Mutating a nanobody against NapD

The target is the bacterial chaperone NapD: MNISSIVVKTRPEHLDAVKASLAGVDLCDLHFSDELGRIVVTVEGTDDADETAKLKIIQALPHVIGADFSYTYSGDEQE

The starting nanobody, numbered sequentially rather than by an antibody scheme, is: QVQLQESGGGLVMTGGSLRLSCAVSGRTSSIFSVAWFRQAPGKEREFVSGMFVGIPMTYSADSVKDRFTISRDKTKNTVYLQMNSLKPEDTAVYYCAATEPHRHSYLKAVESYDYWGQGTQVTVSS

Folding the sequences together gives this model.
Amino acid sequence: MNISSIVVKTRPEHLDAVKASLAGVDLCDLHFSDELGRIVVTVEGTDDADETAKLKIIQALPHVIGADFSYTYSGDEQE
Amino acid sequence: QVQLQESGGGLVMTGGSLRLSCAVSGRTSSIFSVAWFRQAPGKEREFVSGMFVGIPMTYSADSVKDRFTISRDKTKNTVYLQMNSLKPEDTAVYYCAATEPHRHSYLKAVESYDYWGQGTQVTVSS
Repeated sequence: MNISSIVVKTRPEHLDAVKASLAGVDLCDLHFSDELGRIVVTVEGTDDADETAKLKIIQALPHVIGADFSYTYSGDEQE
Repeated sequence: QVQLQESGGGLVMTGGSLRLSCAVSGRTSSIFSVAWFRQAPGKEREFVSGMFVGIPMTYSADSVKDRFTISRDKTKNTVYLQMNSLKPEDTAVYYCAATEPHRHSYLKAVESYDYWGQGTQVTVSS
């Protein structure tokens, strides 16, 4: 199970619409956005291919100018 | 686990500056965000400023965004809060906090943070 951050970029006037679209993406959680149209999300995936598929879904959402992986976090499987 | 240790608090006059430090140690590879919170006597702990691991972005409460700057020294695993133009209402215990990526987390909320330091007192006098 991988979890990675993605920075999603949109125009400021479309920010709310893009945030709503991101809420529909499976295992994608929104954590932050700013007035410049930048949105920080994390995606969980079973492997690199699954995370890449989710990135491509995000890149295709209406009004998304760009989306790129930024960082992959090591999971803590210990309780 | 992750351990956080704040330092740099003290007494300062209105208009002065302080730099707080947060030394981060332990299992740091899972940390998504590091943030500063503060708690004044009789008030709830409130968000001040935060940053992301691996993303060159910071976020701050509106009340401090023109005066406080969060930064990180990667070589020392230390996060700083530079506080300028201090006001008496900035008087509080300041806490460093860190979180892992959680589903449905809100990064300005106290509840979203897994690890906390003991706090450092900042007192701004007239």

Every structure and outcome here comes from prediction, and none from measurement.

What does G54H do in the binder's CDR2 loop?

Result: It is expected to help, and this mutant becomes the reference, the design that new mutations are made from and judged against. Glycine only grazes target S70 and Y71, whereas histidine rests against target Y71 and Y73, probably covering aromatic surface that glycine cannot reach. Binder V53 loses its contact with Y71, while binder S105 and L107 gain backbone hydrogen bonds to target H31.

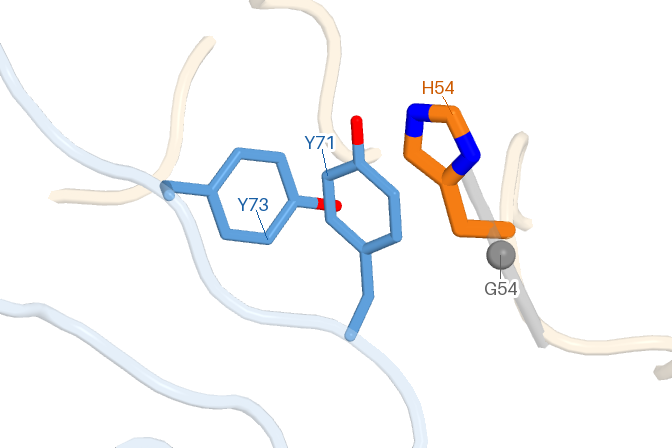
G54H beside target Y71 and Y73, with the old residue in gray, the new one in orange and the target's residues in blue. Each close-up shows one of several predicted models, with close polar atoms joined by dashes; the description keeps to bonds found in a majority of the models.

How does H54F+R103N compare?

Result: The pair is expected to hurt badly. Phenylalanine touches the same target tyrosines as histidine. In CDR3, however, R103 lies against target D29 and E44 and forms salt bridges with them, while the shorter, neutral asparagine finds no lasting contact. Losing that charge pairing is a plausible cause, although H54F may share the blame.

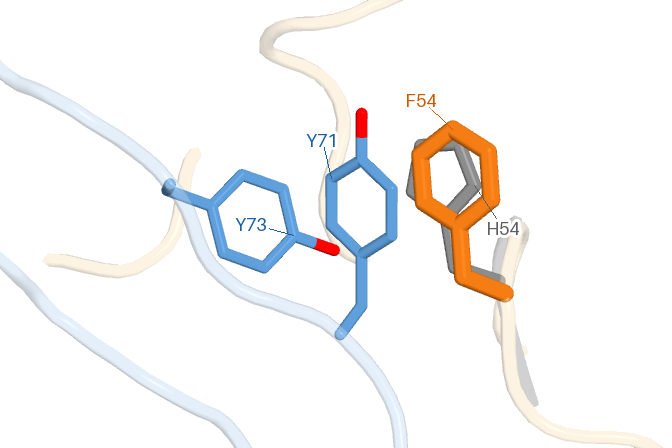
H54F next to target Y71 and Y73.

What happens with M57I+K108T?

Result: This mutant is expected to help and takes over as the reference. Isoleucine keeps methionine's contacts with target F32 and R38 but not V40, and threonine gives up lysine's faint touch on target F32. Elsewhere, binder Y106 gains a hydrogen bond to the backbone of target S33, and binder R103 loses its salt bridge to target E44. CDR3 may sit better, but the contacts do not clearly explain the gain.

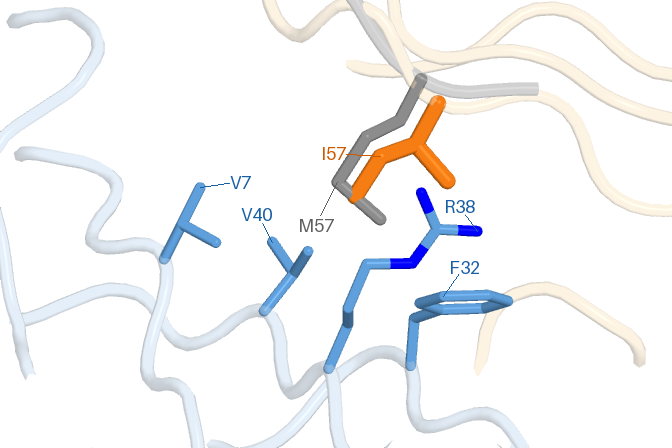
M57I among target V7, F32, R38 and V40.

What about S29N+P101S?

Result: These mutations are expected to hurt a great deal. Binder position 29 stays at the fringe of the interface. P101 nestles against target I3 and Y73, and serine keeps only Y73. Binder H104 gains packing against target D29 as R103 loses it, and S105 loses a hydrogen bond to target H31. Proline's rigid ring may help hold CDR3 in shape.

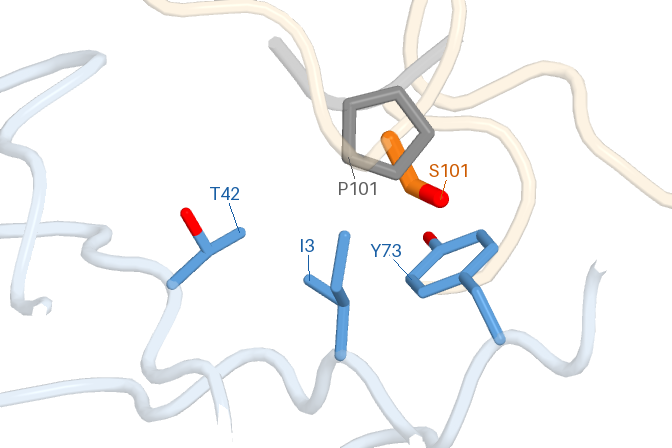
P101S with target I3, T42 and Y73.

How does the binder respond to F32L+S105I?

Result: The change is expected to hurt severely. Binder F32 spans target H31, V40, T42 and Y73, while the smaller leucine reaches only H31. Isoleucine at 105 replaces serine's hydrogen bonds to H31 with simple packing, and neighboring Y106 comes away from target L30, H31 and F32. Either mutation could account for the damage.

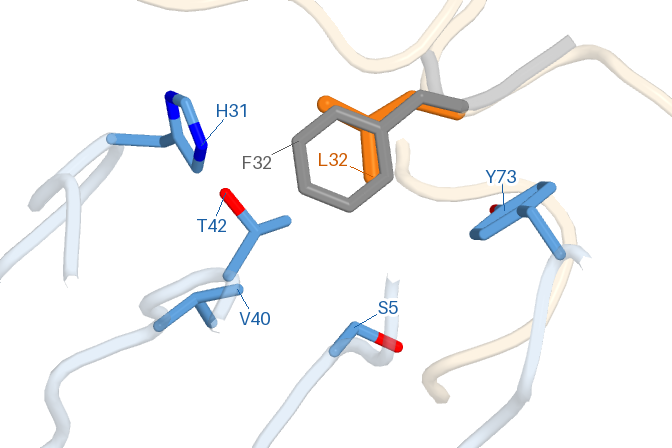
F32L amid target S5, H31, V40, T42 and Y73.

What does S30L+F32P do to CDR1?

Result: It is expected to hurt. Leucine at 30 reaches target E79, but proline holds none of the contacts of binder F32. CDR2 shifts its contacts too: I55 leaves target V7 and V40, and I57 leaves target R38, while T58 gains a backbone hydrogen bond to R38 and Y59 meets target D34. The additions seem a poor trade for the lost hydrophobic packing.

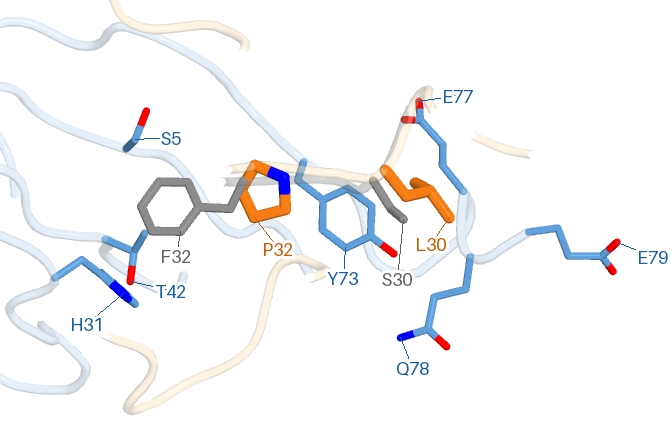
S30L+F32P near target H31, T42, Y73 and E79.

Does L107S make a difference?

Result: It is expected to be neutral, so the reference keeps leucine. The hydrogen bond between the backbones of binder 107 and target H31 survives, and serine swaps leucine's packing against H31 for a hydrogen bond to that residue's backbone. Binder I31 also gains a backbone hydrogen bond to target Y73. At 107, the main chain may matter more than the side chain.

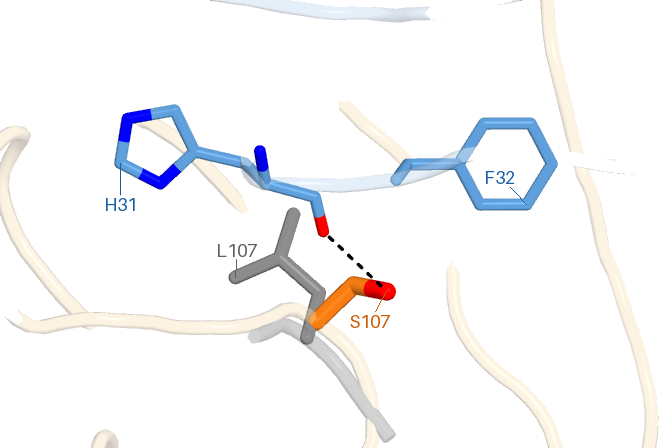
L107S beside target H31 and F32.

What comes of a larger ring, H54W?

Result: Tryptophan is expected to hurt. It lies against target Y71 and Y73 just as histidine does, so the contacts offer no explanation. Since histidine outperforms both glycine and tryptophan in single mutations, the site may prefer a modest, polar ring.

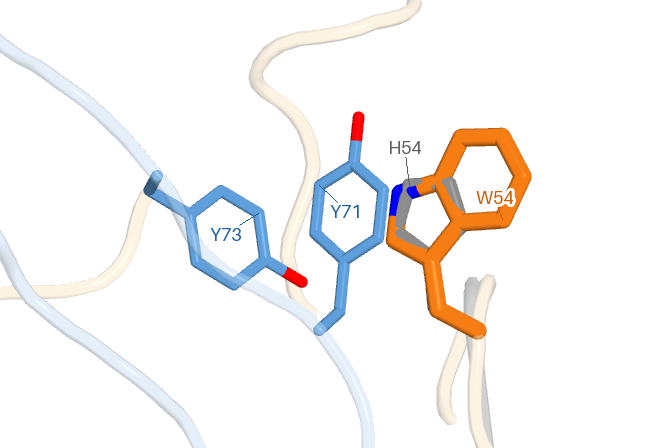
H54W against target Y71 and Y73.

How does H54F+S105D fare?

Result: This combination is expected to hurt badly. Phenylalanine again keeps the tyrosine contacts, but aspartate loses serine's hydrogen bonds to target H31. Binder Y106 loses its bond to the backbone of target S33, though binder I31 gains one to target Y73. A negative charge may be unwelcome near target D29, but H54F is not tested alone and cannot be cleared.

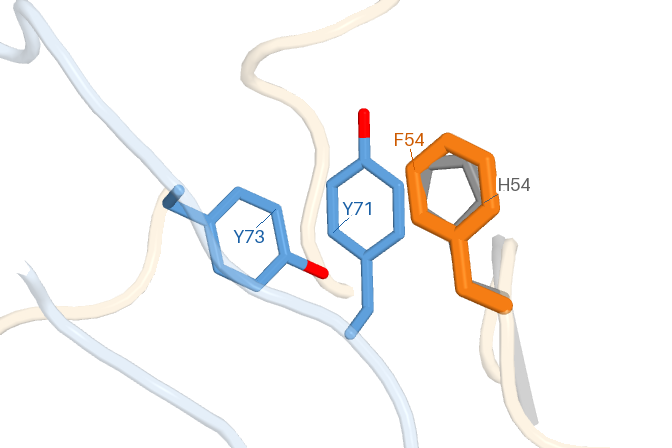
H54F with target Y71 and Y73.

What is the effect of S30A+P101T?

Result: Together they are expected to hurt. Alanine, like serine, only brushes target Y73, and threonine retains proline's contacts with target I3 and Y73. The contacts leave the decline unexplained, though it fits the idea that proline matters for the shape of the loop.

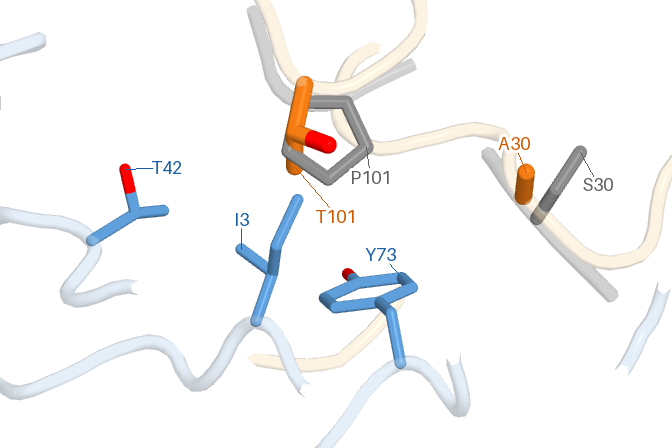
S30A+P101T near target I3, T42 and Y73.

Where does P101A+Y106D lead?

Result: The mutant is expected to hurt. Alanine keeps target Y73 but loses I3. Binder Y106 stretches across target L30, H31 and F32 and hydrogen bonds to S33, and aspartate retains none of this. The backbone bonds from binder S105 and L107 to target H31 also vanish, suggesting that the tyrosine steadies this stretch of CDR3.

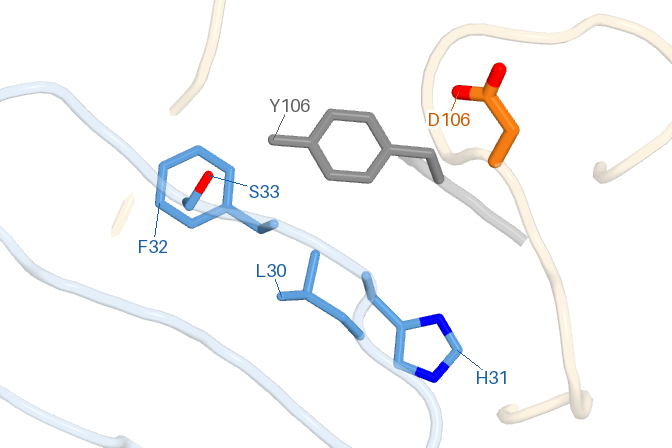
Y106D alongside target L30, H31, F32 and S33.

What does I57L+E100R change?

Result: It is expected neither to help nor to hurt, and the reference stands. Leucine meets target F32 and R38 as isoleucine does. Binder E100 has no stable partner on the target, whereas arginine forms a salt bridge with target E79. A new charge pair need not bring a net gain, perhaps because both partners must give up interactions with water.

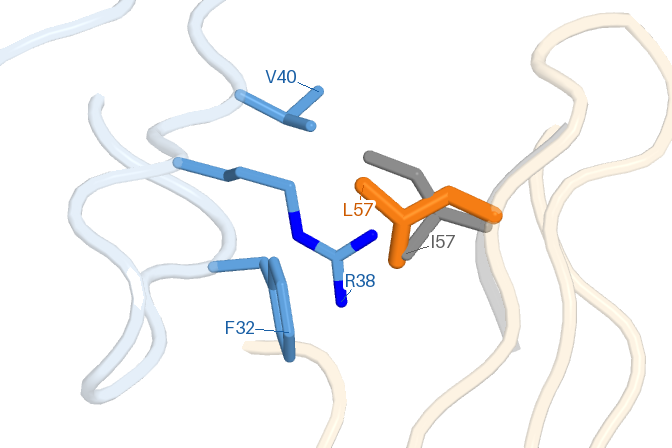
I57L beside target F32, R38 and V40.

And I57M+Y106D?

Result: This pair is expected to hurt. Restoring methionine recovers the contact with target V40, but aspartate again erases the tyrosine's contacts, and binder S105 and L107 again lose their backbone bonds to target H31. Seeing the same losses with a different partner mutation points toward Y106D, without isolating it.

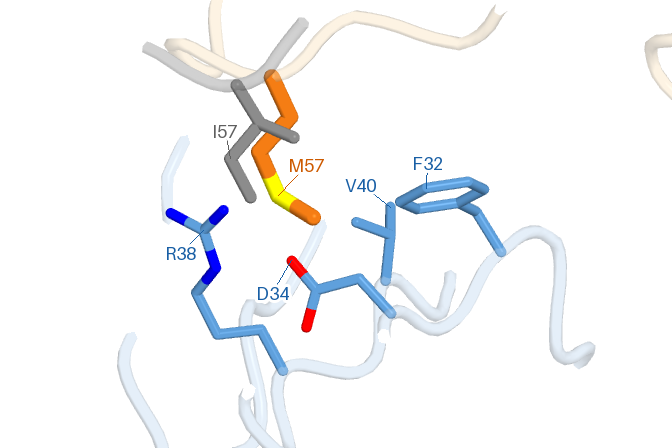
I57M among target F32, D34, R38 and V40.

What happens to CDR3 with S105I+L107G?

Result: These mutations are expected to hurt. Isoleucine keeps the backbone hydrogen bond to target H31 but has no hydroxyl to make serine's side-chain bond. Glycine at 107 loses both leucine's packing and its backbone bond to H31. Binder I31 gains a backbone bond to target Y73, which apparently does not compensate.

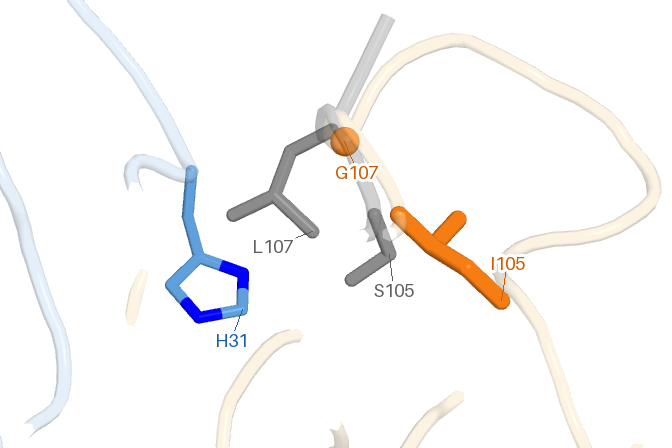
S105I+L107G around target H31.

How does I31L+V53A turn out?

Result: It is expected to help, and both mutations enter the reference. Binder I31 only skims target Y73, while L31 makes a backbone hydrogen bond to it. Neither valine nor alanine at 53 holds a lasting target contact. The loops may settle more comfortably, but the same Y73 bond appears in several discarded mutants, so it guarantees nothing, and neither mutation can take sole credit.

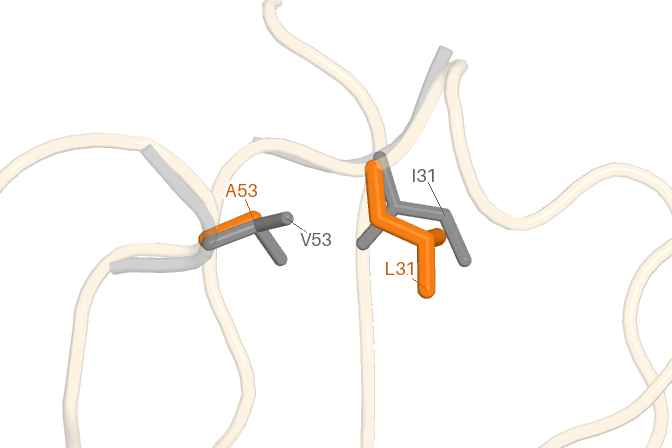
I31L+V53A, with no target residue near enough to be drawn.

What follows from S105L+L107V?

Result: The pair is expected to hurt a great deal. Leucine at 105 presses against target H31 and keeps the backbone bond, but loses serine's side-chain bond. Valine still touches target F32 but drops the backbone bond from 107 to H31. The binder shifts on the target, with its L31 losing the bond to target Y73 and its Y106 losing contacts with target F32 and the S33 backbone. Extra bulk at 105 may be pushing the loop aside.

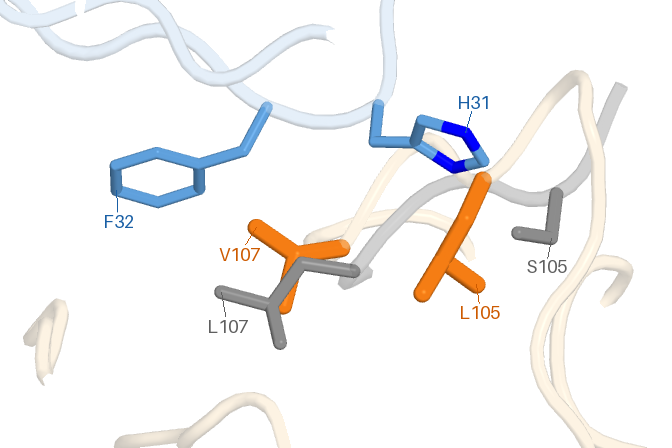
S105L+L107V beside target H31 and F32.

What does L31M+R103H do?

Result: It is expected to hurt severely. In the reference, binder L31 hydrogen bonds through its backbone to target Y73, and R103 forms a salt bridge with target D29. The mutant cannot be placed reliably on NapD, so its contacts are unknown. Histidine is shorter than arginine and mostly uncharged, which may suit D29 poorly, but methionine could also contribute.

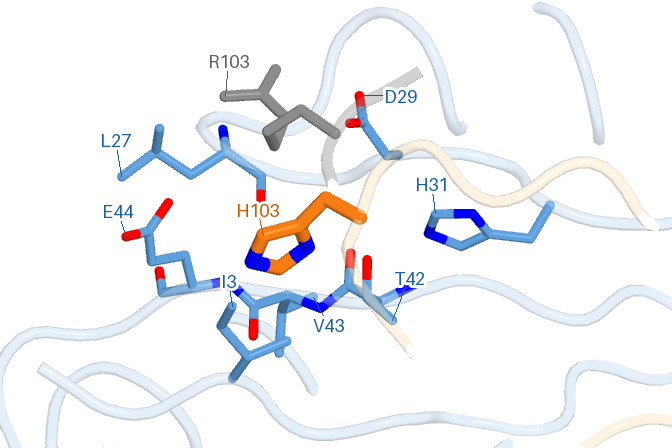
R103H, overlaid on the reference's pose, near target L27, D29, H31 and E44.

How does E100R+H104G compare?

Result: This mutant is expected to help and becomes the reference. Arginine hydrogen bonds to the backbone of target Q78, where glutamate has no steady partner. Glycine turns histidine's glancing contact with target D29 into a backbone hydrogen bond. Binder S30 and P101 also gain packing against target E77 and I3, respectively. E100R is neutral when paired with I57L, so glycine's flexibility may matter here, but the differing backgrounds leave the credit uncertain.

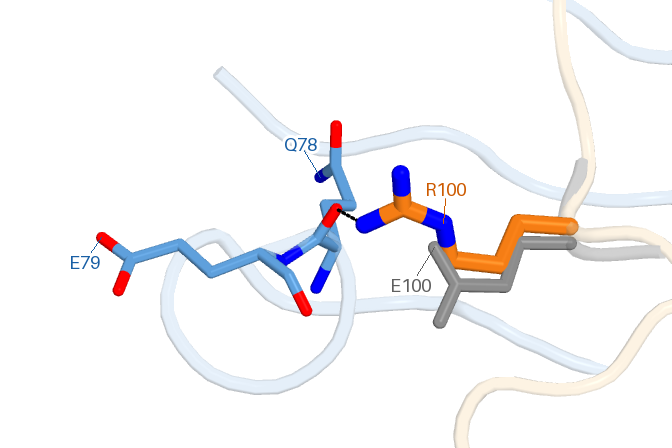
E100R next to target Q78 and E79.

What if aromatic rings replace arginines, as in R100Y+R103W?

Result: The swap is expected to hurt. Tyrosine loses the bond to target Q78, while tryptophan extends the contact at 103 from target D29 to L27 and C28. Binder S29, Y106 and L107 gain contacts, but binder L31 and H54 lose theirs with target Y73, and Y59 leaves target D34. Positive charge may suit these acidic parts of NapD better than extra aromatic surface.

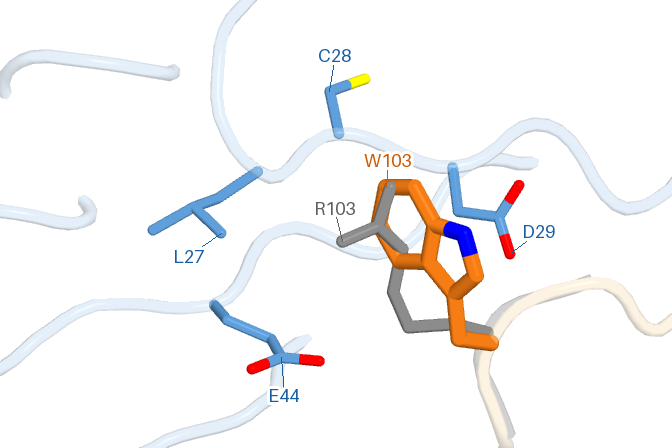
R103W with target L27, C28, D29 and E44.

The best design overall carries I31L+V53A+G54H+M57I+E100R+H104G+K108T. Together these mutations are expected to help greatly relative to the start, and the interface is predicted with confidence. Its sequence is: QVQLQESGGGLVMTGGSLRLSCAVSGRTSSLFSVAWFRQAPGKEREFVSGMFAHIPITYSADSVKDRFTISRDKTKNTVYLQMNSLKPEDTAVYYCAATRPHRGSYLTAVESYDYWGQGTQVTVSS

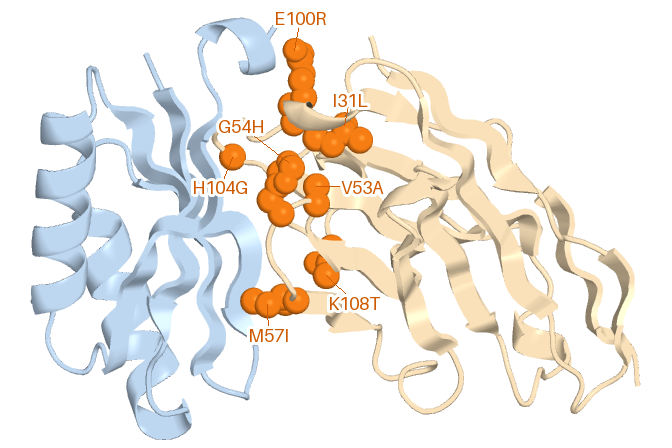
The whole final complex, with NapD in pale blue, the binder in pale orange and the side chains that differ from the start as orange spheres.

So what does NapD want from a binder? The predictions favor aromatic and hydrophobic cover over its strands. Binder F32 spans target H31, V40, T42 and Y73, while binder F52, I55, I57 and Y59 together cover the patch around target V7, F32, R38 and V40. Histidine is the favored residue among those tried at binder 54, where it meets target Y71 and Y73. The backbone of binder L31 and the ring of P101 also engage Y73.

Along target D29 to S33, the predictions favor a closely fitted, hydrogen-bonded CDR3: glycine at 104, a small hydroxyl side chain at 105, tyrosine at 106 and a backbone bond from 107, where leucine and serine both serve. Arginines at binder 100 and 103 face the acidic surroundings of target Q78 and D29.

The changes to avoid, by these predictions, are removing the rings of binder F32 or Y106, replacing P101 or R103, putting a bulky or acidic residue at 105, and enlarging 54 to tryptophan. Most of these lessons come from paired mutations, so they are firmer as a pattern than as verdicts on single residues.